# Fitting a minibinder to an Acinetobacter STAS-like domain

An arginine, wedged in sequence between another arginine and a proline, stands on a loop of the target, a STAS-like domain-containing protein from Acinetobacter. A 64-residue minibinder with two helices is modelled against this loop and its neighbors. Every structure and change in binding here is computed, not measured.

Target sequence: MNLIVANEFYRRPLGRYKSQGTYTGEAFREDILIPKLQQLADGEKFIVDFTGVTMNGSSFLEEAFGGLVRNHGYSLQRLKEIFEFKFPRRPSLEEKVWQYIHDAEKEKKNK

Starting binder: SYNYTPEQLALIDFFNDIYNLLFDIYGRLIDAAGGDEELRKYILERIEKILDIVEEIEDELVYN

In silico complex, binder last:
């Protein structure tokens, strides 16, 4: 599965929660990521390609991907088996996304 | 894999910090506007114009 975020969502996502606008991290998680994850075949990779997205705020990425753990029960290990990220404009964001997922899992365990 | 110099990576990170600050400002302003749809549209329009200007500078310094 290949998701071109700039084409299938927005070029410049802004905000964390749906209450803050249209193209937010919560909106991306709930309206794009979750439906596509539910359609994913066993053993299929999910390429999330940010080509053409000019910026991604930490709040957007953390809500979208950390929220998969918090709100939908995914694990870091499972998401590593599924996801491949492309961040051509800001390569360091891939490591940050994995850190957000890790931190969301750690926080969940400490509750 | 991507072919950025250490100087380009430092600029990319610097601009990313600026965008994160602007996104925080946006969130706070939208929360303060509440259900006032005209004010929310105004805030979004102004923030997007600021982002356009900063993105143009980043494009010139990093991606040109």
């Amino acid at each position: 599965m290949n998701l071109i975020v700039a084409n299938e969502f927005y070029r410049r996502p802004l905000g964390r929660y749906k209450s803050q606008g249209t193209y937010t991290g919560e909106a991306f998680r709930e309206d794009i990521l979750i439906p596509k994850l539910q359609q994913l075949a066993d053993g299929e990779k999910f390429i999330v390609d940010f080509t053409g997205v000019t910026m991604n705020g930490s709040s957007f990425l953390e809500e979208a991907f950390g929220g998969l753990v918090r709100n939908h029960g995914y694990s870091l290990q499972r998401l590593k088996e599924i996801f491949e990220f492309k961040f051509p404009r800001r390569p360091s964001l891939e490591e940050k996304v994995w850190q957000y997922i890790h931190d969301a899992e750690k926080e969940k365990k400490n509750k | 894999s991507y072919n950025y110099t250490p100087e380009q990576l430092a600029l990319i990170d610097f601009f990313n910090d600026i965008y994160n600050l602007l996104f925080d400002i946006y969130g706070r302003l939208i929360d303060a506007a509440g259900g006032d749809e005209e004010l929310r549209k105004y805030i979004l329009e102004r923030i997007e114009k600021i982002l356009d200007i900063v993105e143009e500078i980043e494009d010139e310094l990093v991606y040109n």

Each mutant is made from the current lead, initially the starting binder, and compared with it. Edits always refer to binder residues.

## Mutant 1

What is your verdict on Y4F: a help, a hindrance or neither?

Prediction: A major hindrance. Tyr4, in the binder's N-terminal loop, hydrogen-bonds to the backbone of target Pro88 and rests against Pro91. Phenylalanine keeps the ring but lacks the hydroxyl, and the model finds no reliable placement for the mutant. This suggests that the hydroxyl helps anchor the loop.

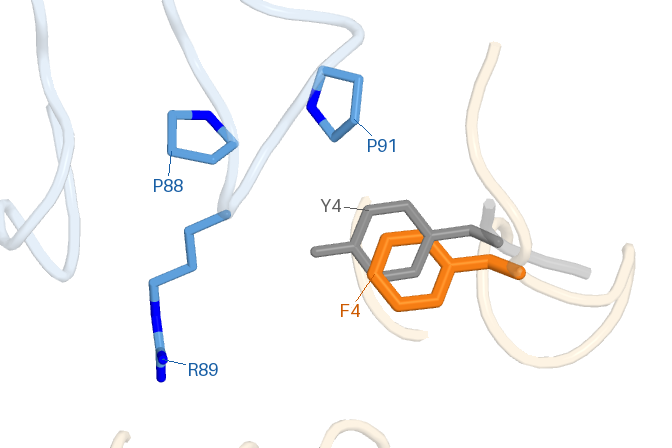
Y4F overlaid on the earlier pose near target Pro88, Arg89 and Pro91, with the old side chain gray, the new one orange and target residues blue. Throughout, dashed lines are the polar contacts of just the one model drawn; a bond that most other predictions lack is treated as absent in the text.

## Mutant 2

True or false: R40Q would favor binding.

Prediction: False; it would disfavor binding. Arg40, on helix 2, hydrogen-bonds to the backbone of target Ser19. The shorter, neutral glutamine makes no lasting contact in this mutant, which may explain the decline.

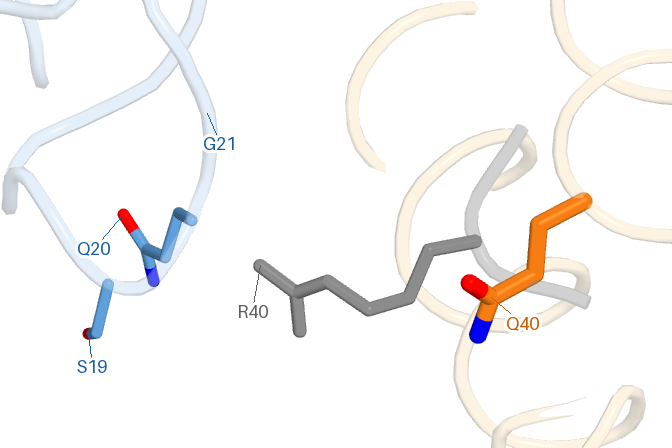
R40Q near target Ser19, Gln20 and Gly21.

## Mutant 3

What affinity change is expected from Y4V, G27N, I47L and Y63W together?

Prediction: A large decrease, with no dependable pose. Valine cannot reproduce Tyr4's hydrogen bond, and tryptophan enlarges Tyr63, which lies against target Arg89 and bonds to its backbone. Gly27 and Ile47 only graze target Gln20 and Leu14, respectively. Losing Tyr4 might suffice, but the edits cannot be separated.

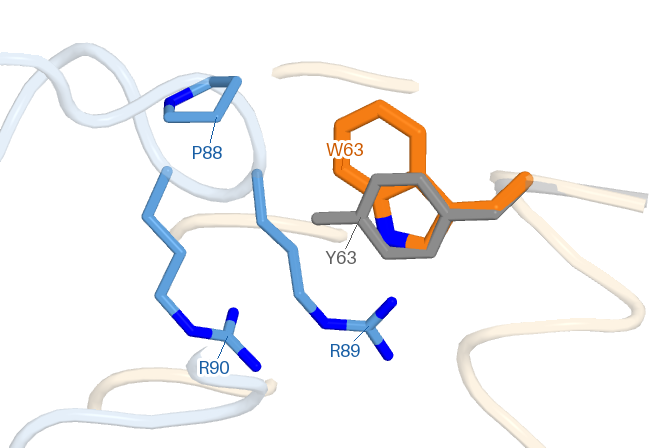
Y63W overlaid on the earlier pose near target Pro88, Arg89 and Arg90.

## Mutant 4

If we introduce A10E, should the binder improve?

Prediction: No, expect no meaningful change. Neither alanine nor glutamate at this helix 1 position holds a contact with the target, so the new charge has no partner there. Small packing shifts around binder Phe23 and Glu55 bring no net benefit.

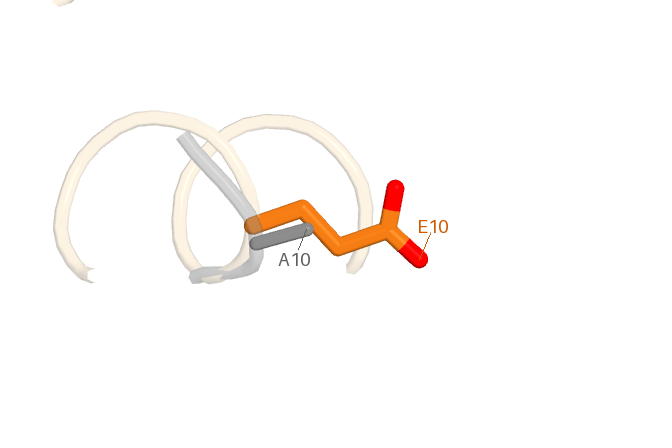
A10E, with no target residue close enough to draw.

## Mutant 5

Would a mutant with Y4M, I47F, E55W and Y63Q be preferred over the current lead?

Prediction: No, the lead should bind far better, and the mutant's placement is uncertain. Glu55, on helix 2, forms salt bridges with target Arg11 and Arg12 and a hydrogen bond with Thr54. Tryptophan puts uncharged bulk into that polar patch. Tyr4 and Tyr63 also lose their rings while position 47 gains one, so no single cause stands out.

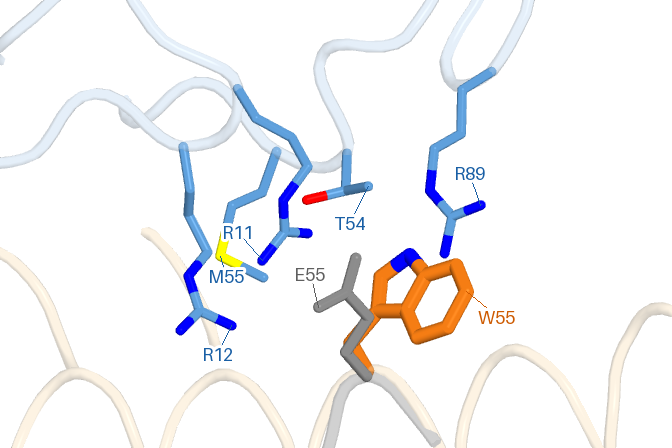
E55W overlaid on the earlier pose near target Arg11, Arg12, Thr54 and Met55.

## Mutant 6

Are I30L, E48N, L51S and E58K together a help, a hindrance or neither?

Prediction: A major hindrance, leaving no trustworthy pose. Glu58 pairs with target Arg89 and Arg90, which would probably repel lysine. Serine shrinks Leu51, which lies against target Arg12 and Met55. The other edits alter Ile30, beside target Gln20, and Glu48, which has a backbone hydrogen bond with Arg12. Charge reversal is a plausible but unisolated cause.

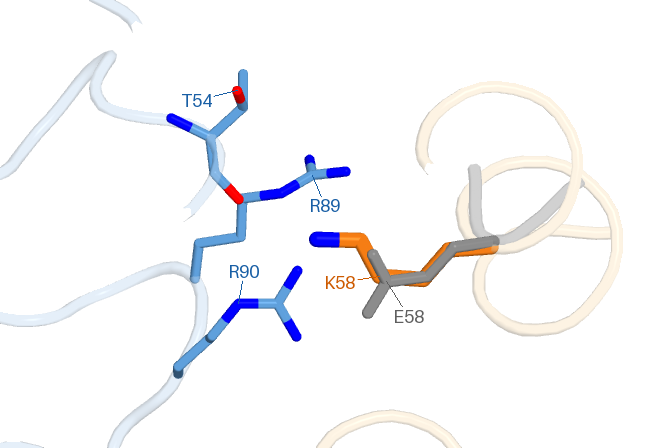
E58K overlaid on the earlier pose near target Thr54, Arg89 and Arg90.

## Mutant 7

True or false: Y2R would favor binding.

Prediction: False; binding would be essentially unaffected. Tyr2, in the N-terminal loop, bonds to the backbone of target Phe87 and lies against Phe87, Pro88 and Pro91. Arginine keeps none of this, so these contacts appear dispensable despite their extent.

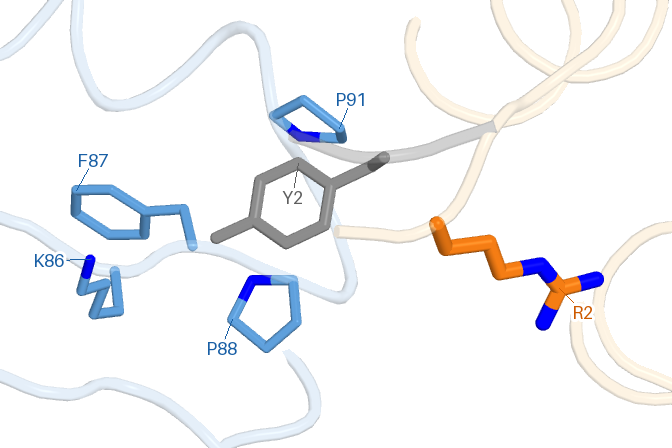
Y2R near target Lys86, Phe87, Pro88 and Pro91.

## Mutant 8

What affinity change is expected from N16Q?

Prediction: An increase. Asn16, on helix 1, simply leans against target Arg90. Glutamine keeps that contact, hydrogen-bonds to Arg90 and the backbone of Asn56, and touches Leu93. Its extra methylene probably brings the amide within reach of these partners. Binder Phe23 and Tyr26 also gain packing. N16Q is carried forward into the new lead.

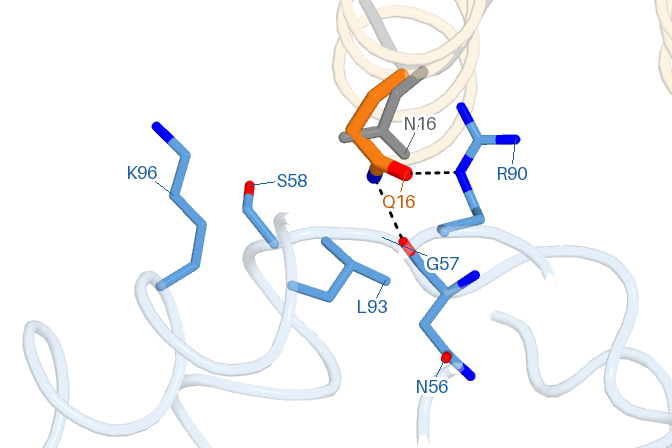
N16Q near target Asn56, Arg90 and Leu93.

## Mutant 9

If we introduce L44F, should the binder improve?

Prediction: No, expect a decline. Leu44, on helix 2, only brushes target Leu14. Phenylalanine reaches target Tyr10 and Tyr23, and binder Glu48 also engages Tyr10. However, helix 1 loses packing against target Pro13, Gly15 and Leu93. The larger ring may gain its contacts at the expense of fit elsewhere.

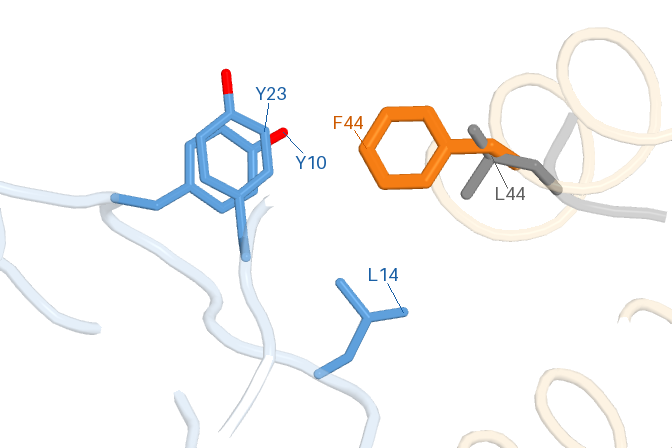
L44F near target Tyr10, Leu14 and Tyr23.

## Mutant 10

Would the I30M mutant be preferred over the current lead?

Prediction: No; neither should bind better. Isoleucine and methionine both rest against target Gln20 from helix 1, so one nonpolar side chain seems to stand in for the other.

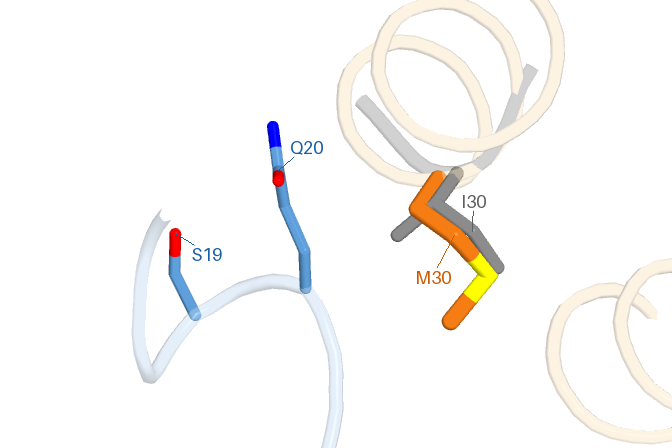
I30M near target Ser19 and Gln20.

## Mutant 11

How would you judge L51Q: a help, a hindrance or neither?

Prediction: Neither, really. Leu51 lies against target Arg12. Glutamine keeps that contact, adds a hydrogen bond to it and touches Met55. Meanwhile, binder Glu48 loses its salt bridge and backbone hydrogen bond with Arg12, so the gains and losses may cancel.

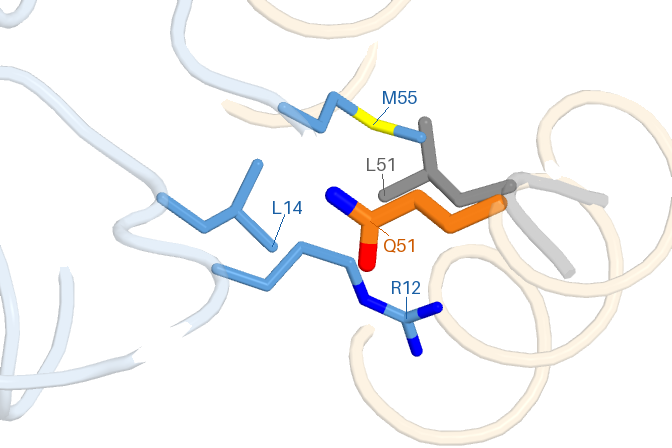
L51Q near target Arg12, Leu14 and Met55.

## Mutant 12

True or false: combining D13K, Y19F, Y26S and L51E would favor binding.

Prediction: False; it would strongly disfavor binding, and no credible pose emerges. Serine removes the ring of Tyr26, which covers target Leu14, Gly15 and Gln20 and bonds to the Gln20 backbone. Lysine reverses the charge of Asp13, the partner of target Ser92. Tyr19, against target Met55 and Arg90, loses its hydroxyl, and position 51 becomes charged. Any of these could contribute.

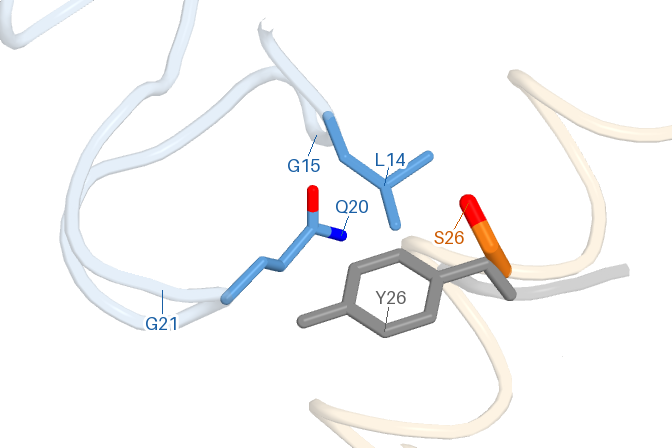
Y26S overlaid on the earlier pose near target Leu14, Gly15 and Gln20.

## Mutant 13

What affinity change is expected from F23D, I30M, L44F and E55Q together?

Prediction: An increase. Phe23, on helix 1, lies across target Pro13, Leu14, Gly15, Met55 and Gly57. Aspartate covers less, but hydrogen-bonds to the backbones of Gly15 and Ser59 and to the Ser59 side chain. A carboxylate suits exposed backbone NH groups and a serine hydroxyl.

Gln55 trades a salt bridge with target Arg12 for a hydrogen bond and keeps its bond to Thr54. Met30 stays against target Gln20, and Phe44 meets Tyr10 and Tyr23. Since I30M alone is neutral and L44F alone is unfavorable, Asp23 is an attractive explanation, but Gln55 or the combination could be responsible. All four edits are carried forward.

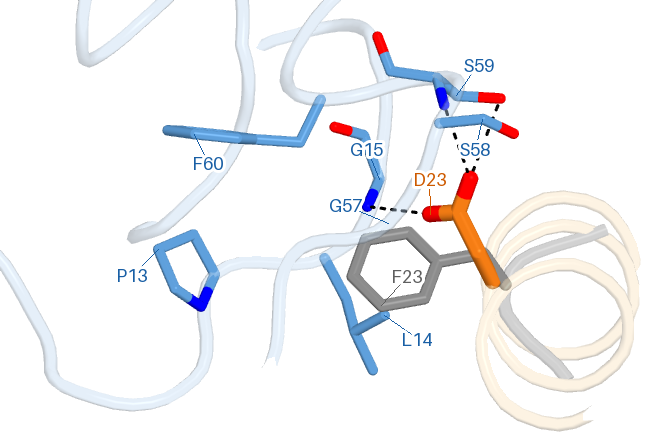
F23D near target Leu14, Gly15, Gly57 and Ser59.

## Mutant 14

If we introduce Y2D, F15Q, M30G and E58F, should the binder improve?

Prediction: No, expect a steep decline. Phe58 rests against target Arg89 but gives up Glu58's salt bridge with Arg90. Asp2 disengages, Gly30 hardly reaches target Gln20, and binder Tyr4 and Asp13 lose their contacts. Gln15 bonds to target Arg89, where Phe15 only grazed Arg90, but this apparently cannot compensate. Because Y2R is tolerated, losing Tyr2's contacts is unlikely to be the whole explanation.

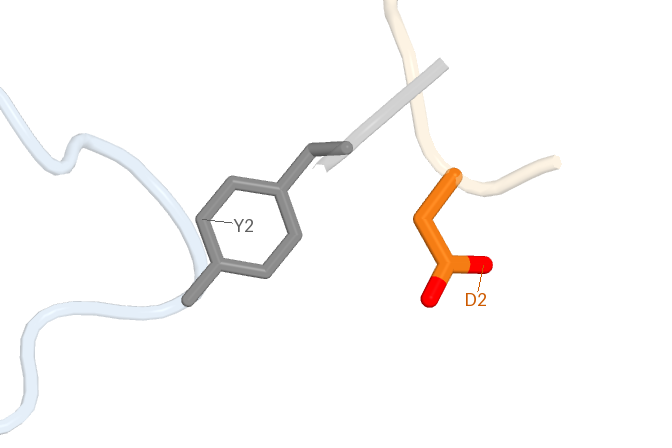
Y2D, with the old binder overlaid on the new pose and no target residue close enough to draw.

## Mutant 15

Would a mutant with Y19D, R40Q, L51I and D52Y be preferred over the current lead?

Prediction: No; they should bind about equally. Asp19 replaces tyrosine's packing against target Arg90 with a salt bridge and bonds to the Asn56 backbone. Ile51 adds contact with target Leu14, and Gln40 here keeps the bond to Ser19 that it loses in mutant 2. Against this, Tyr52 forfeits Asp52's salt bridge with target Arg12, and binder Tyr2, Ile12 and Asp13 lose hydrogen bonds. The effects may offset each other.

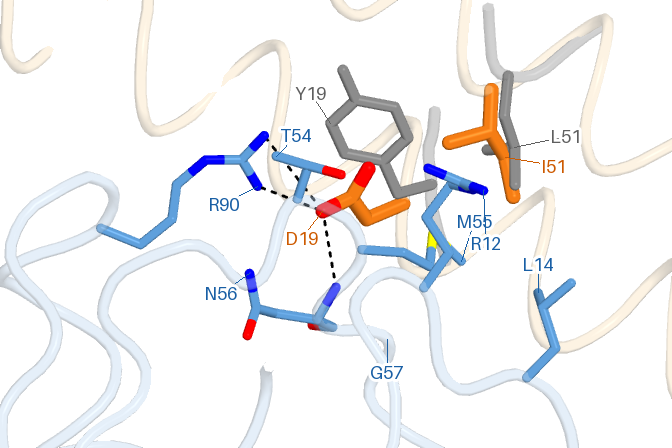
Y19D and L51I near target Arg12, Leu14, Met55, Asn56 and Arg90.

## Mutant 16

What is your verdict on Y2I, Y4L, M30Y and E48Q: help, hindrance or neither?

Prediction: A major hindrance, with no reliable placement. Glu48 bonds to target Tyr10 and pairs with Arg12, and glutamine removes its charge. Both N-terminal loop tyrosines are replaced, and a bulkier residue faces target Gln20. The result fits a need for Tyr4 without isolating it.

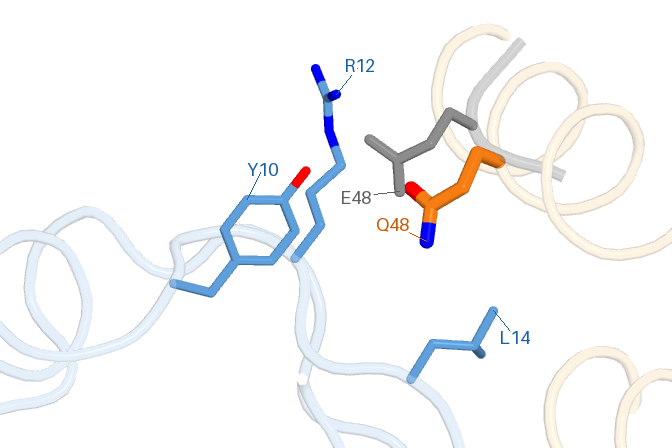
E48Q near target Tyr10, Arg12 and Leu14.

## Mutant 17

True or false: combining N20H, G27Q, Q55L and E58N would favor binding.

Prediction: False; it would sharply disfavor binding, and the pose is uncertain. Leucine cannot make Gln55's hydrogen bonds to target Arg12 and Thr54, nor asparagine Glu58's salt bridge with Arg90. Histidine replaces Asn20, which bonds to the target's Ser58 backbone, and Gln27 adds bulk near Gln20. The combined loss of polar partners is a plausible cause.

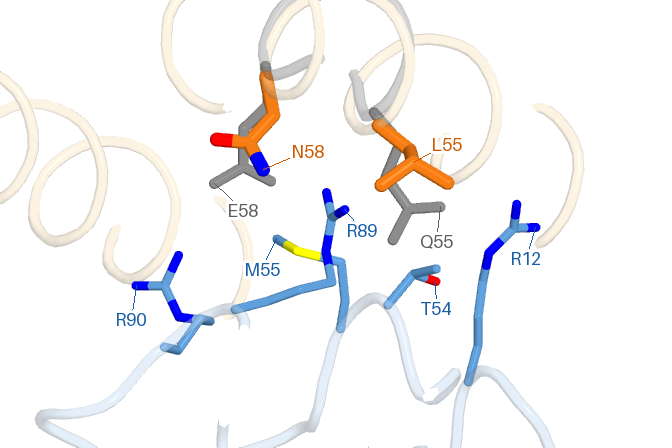
Q55L and E58N near target Arg12, Thr54, Arg89 and Arg90.

## Mutant 18

What affinity change is expected from G27A, F44A, E48N and D52N together?

Prediction: A decrease. Asn48 and Asn52 hydrogen-bond to target Arg12 but give up the salt bridges of the acids they replace. Ala44 loses the packing against target Tyr10 and Tyr23, while Ala27, like glycine, only skims Gln20. Lost charge pairing, lost packing or both may be responsible.

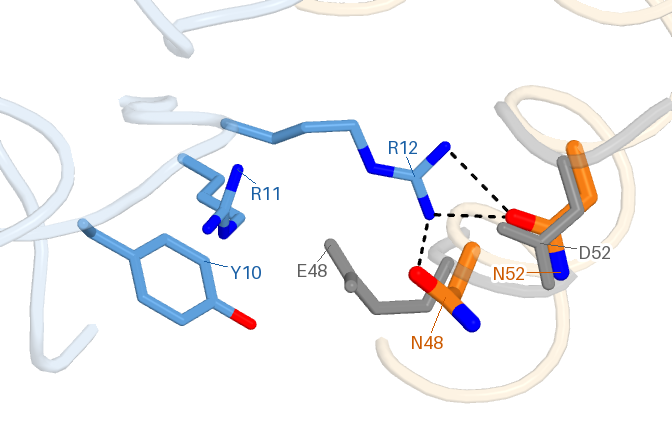
E48N and D52N near target Tyr10, Arg11 and Arg12.

## Mutant 19

If we introduce N20R, D23E, M30I and E48K, should the binder improve?

Prediction: No, expect a large decline. Lys48 puts positive charge beside target Arg12, where glutamate made a salt bridge. Arg20 touches target Ser58 but loses asparagine's backbone hydrogen bond. Ile30 still meets target Gln20, although binder Tyr26 and Asp31 lose contacts there. Glu23 bonds to the backbones of target Gly15, Ser58, Ser59 and Phe60, so the damage more likely lies elsewhere, perhaps in the charge clash.

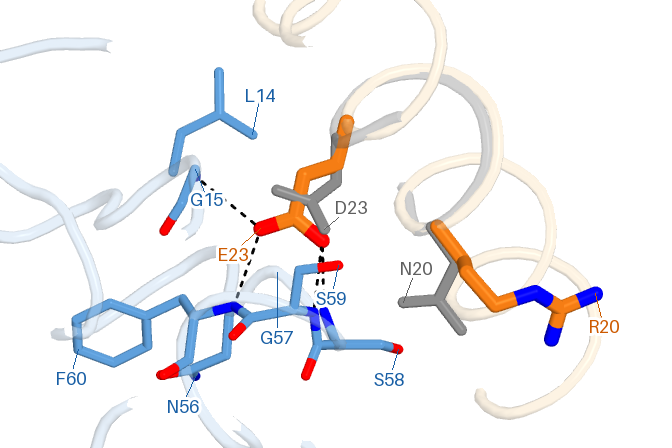
D23E and N20R near target Gly15, Ser58, Ser59 and Phe60.

## What this target wants

The best design overall is mutant 13, carrying N16Q, F23D, I30M, L44F and E55Q. It is predicted to bind far better than the starting binder, with a confidently modelled interface.

Final binder: SYNYTPEQLALIDFFQDIYNLLDDIYGRLMDAAGGDEELRKYIFERIEKILDIVQEIEDELVYN

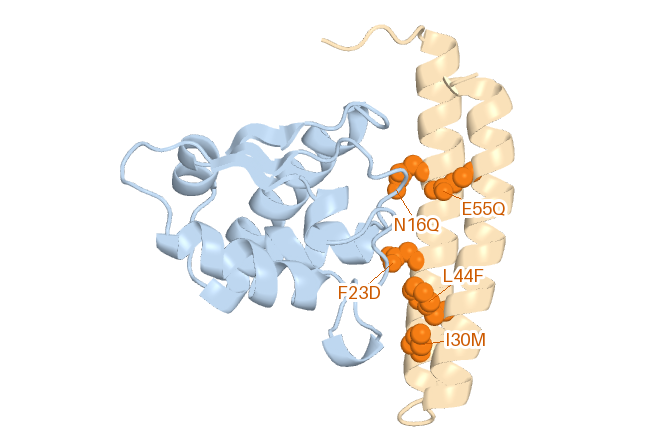
The final complex, with the target pale blue, the binder pale orange and side chains that differ from the start shown as orange spheres.

The predictions favor tyrosine at binder position 4, bonding to the backbone of target Pro88, and glutamine at 16, reaching target Asn56 and Arg90. Single edits support both, as they do keeping Arg40 beside target Ser19, though that preference may depend on context.

Grouped edits give weaker support for the rest. The predictions favor acids at binder positions 48 and 52 facing target Arg12, and at 58 facing Arg90. They also favor a carboxylate at 23 against target Gly15 and Ser59, a hydrogen-bonding side chain at 55, and retaining Asn20, Tyr26 and Tyr63. Positions 2, 10, 30 and 51 tolerate the single edits tried, while Phe44 is part of an improvement only alongside other edits.

The modelled results argue against removing Tyr4's hydroxyl, placing positive charge opposite the target's arginines, or assuming that added contacts mean tighter binding.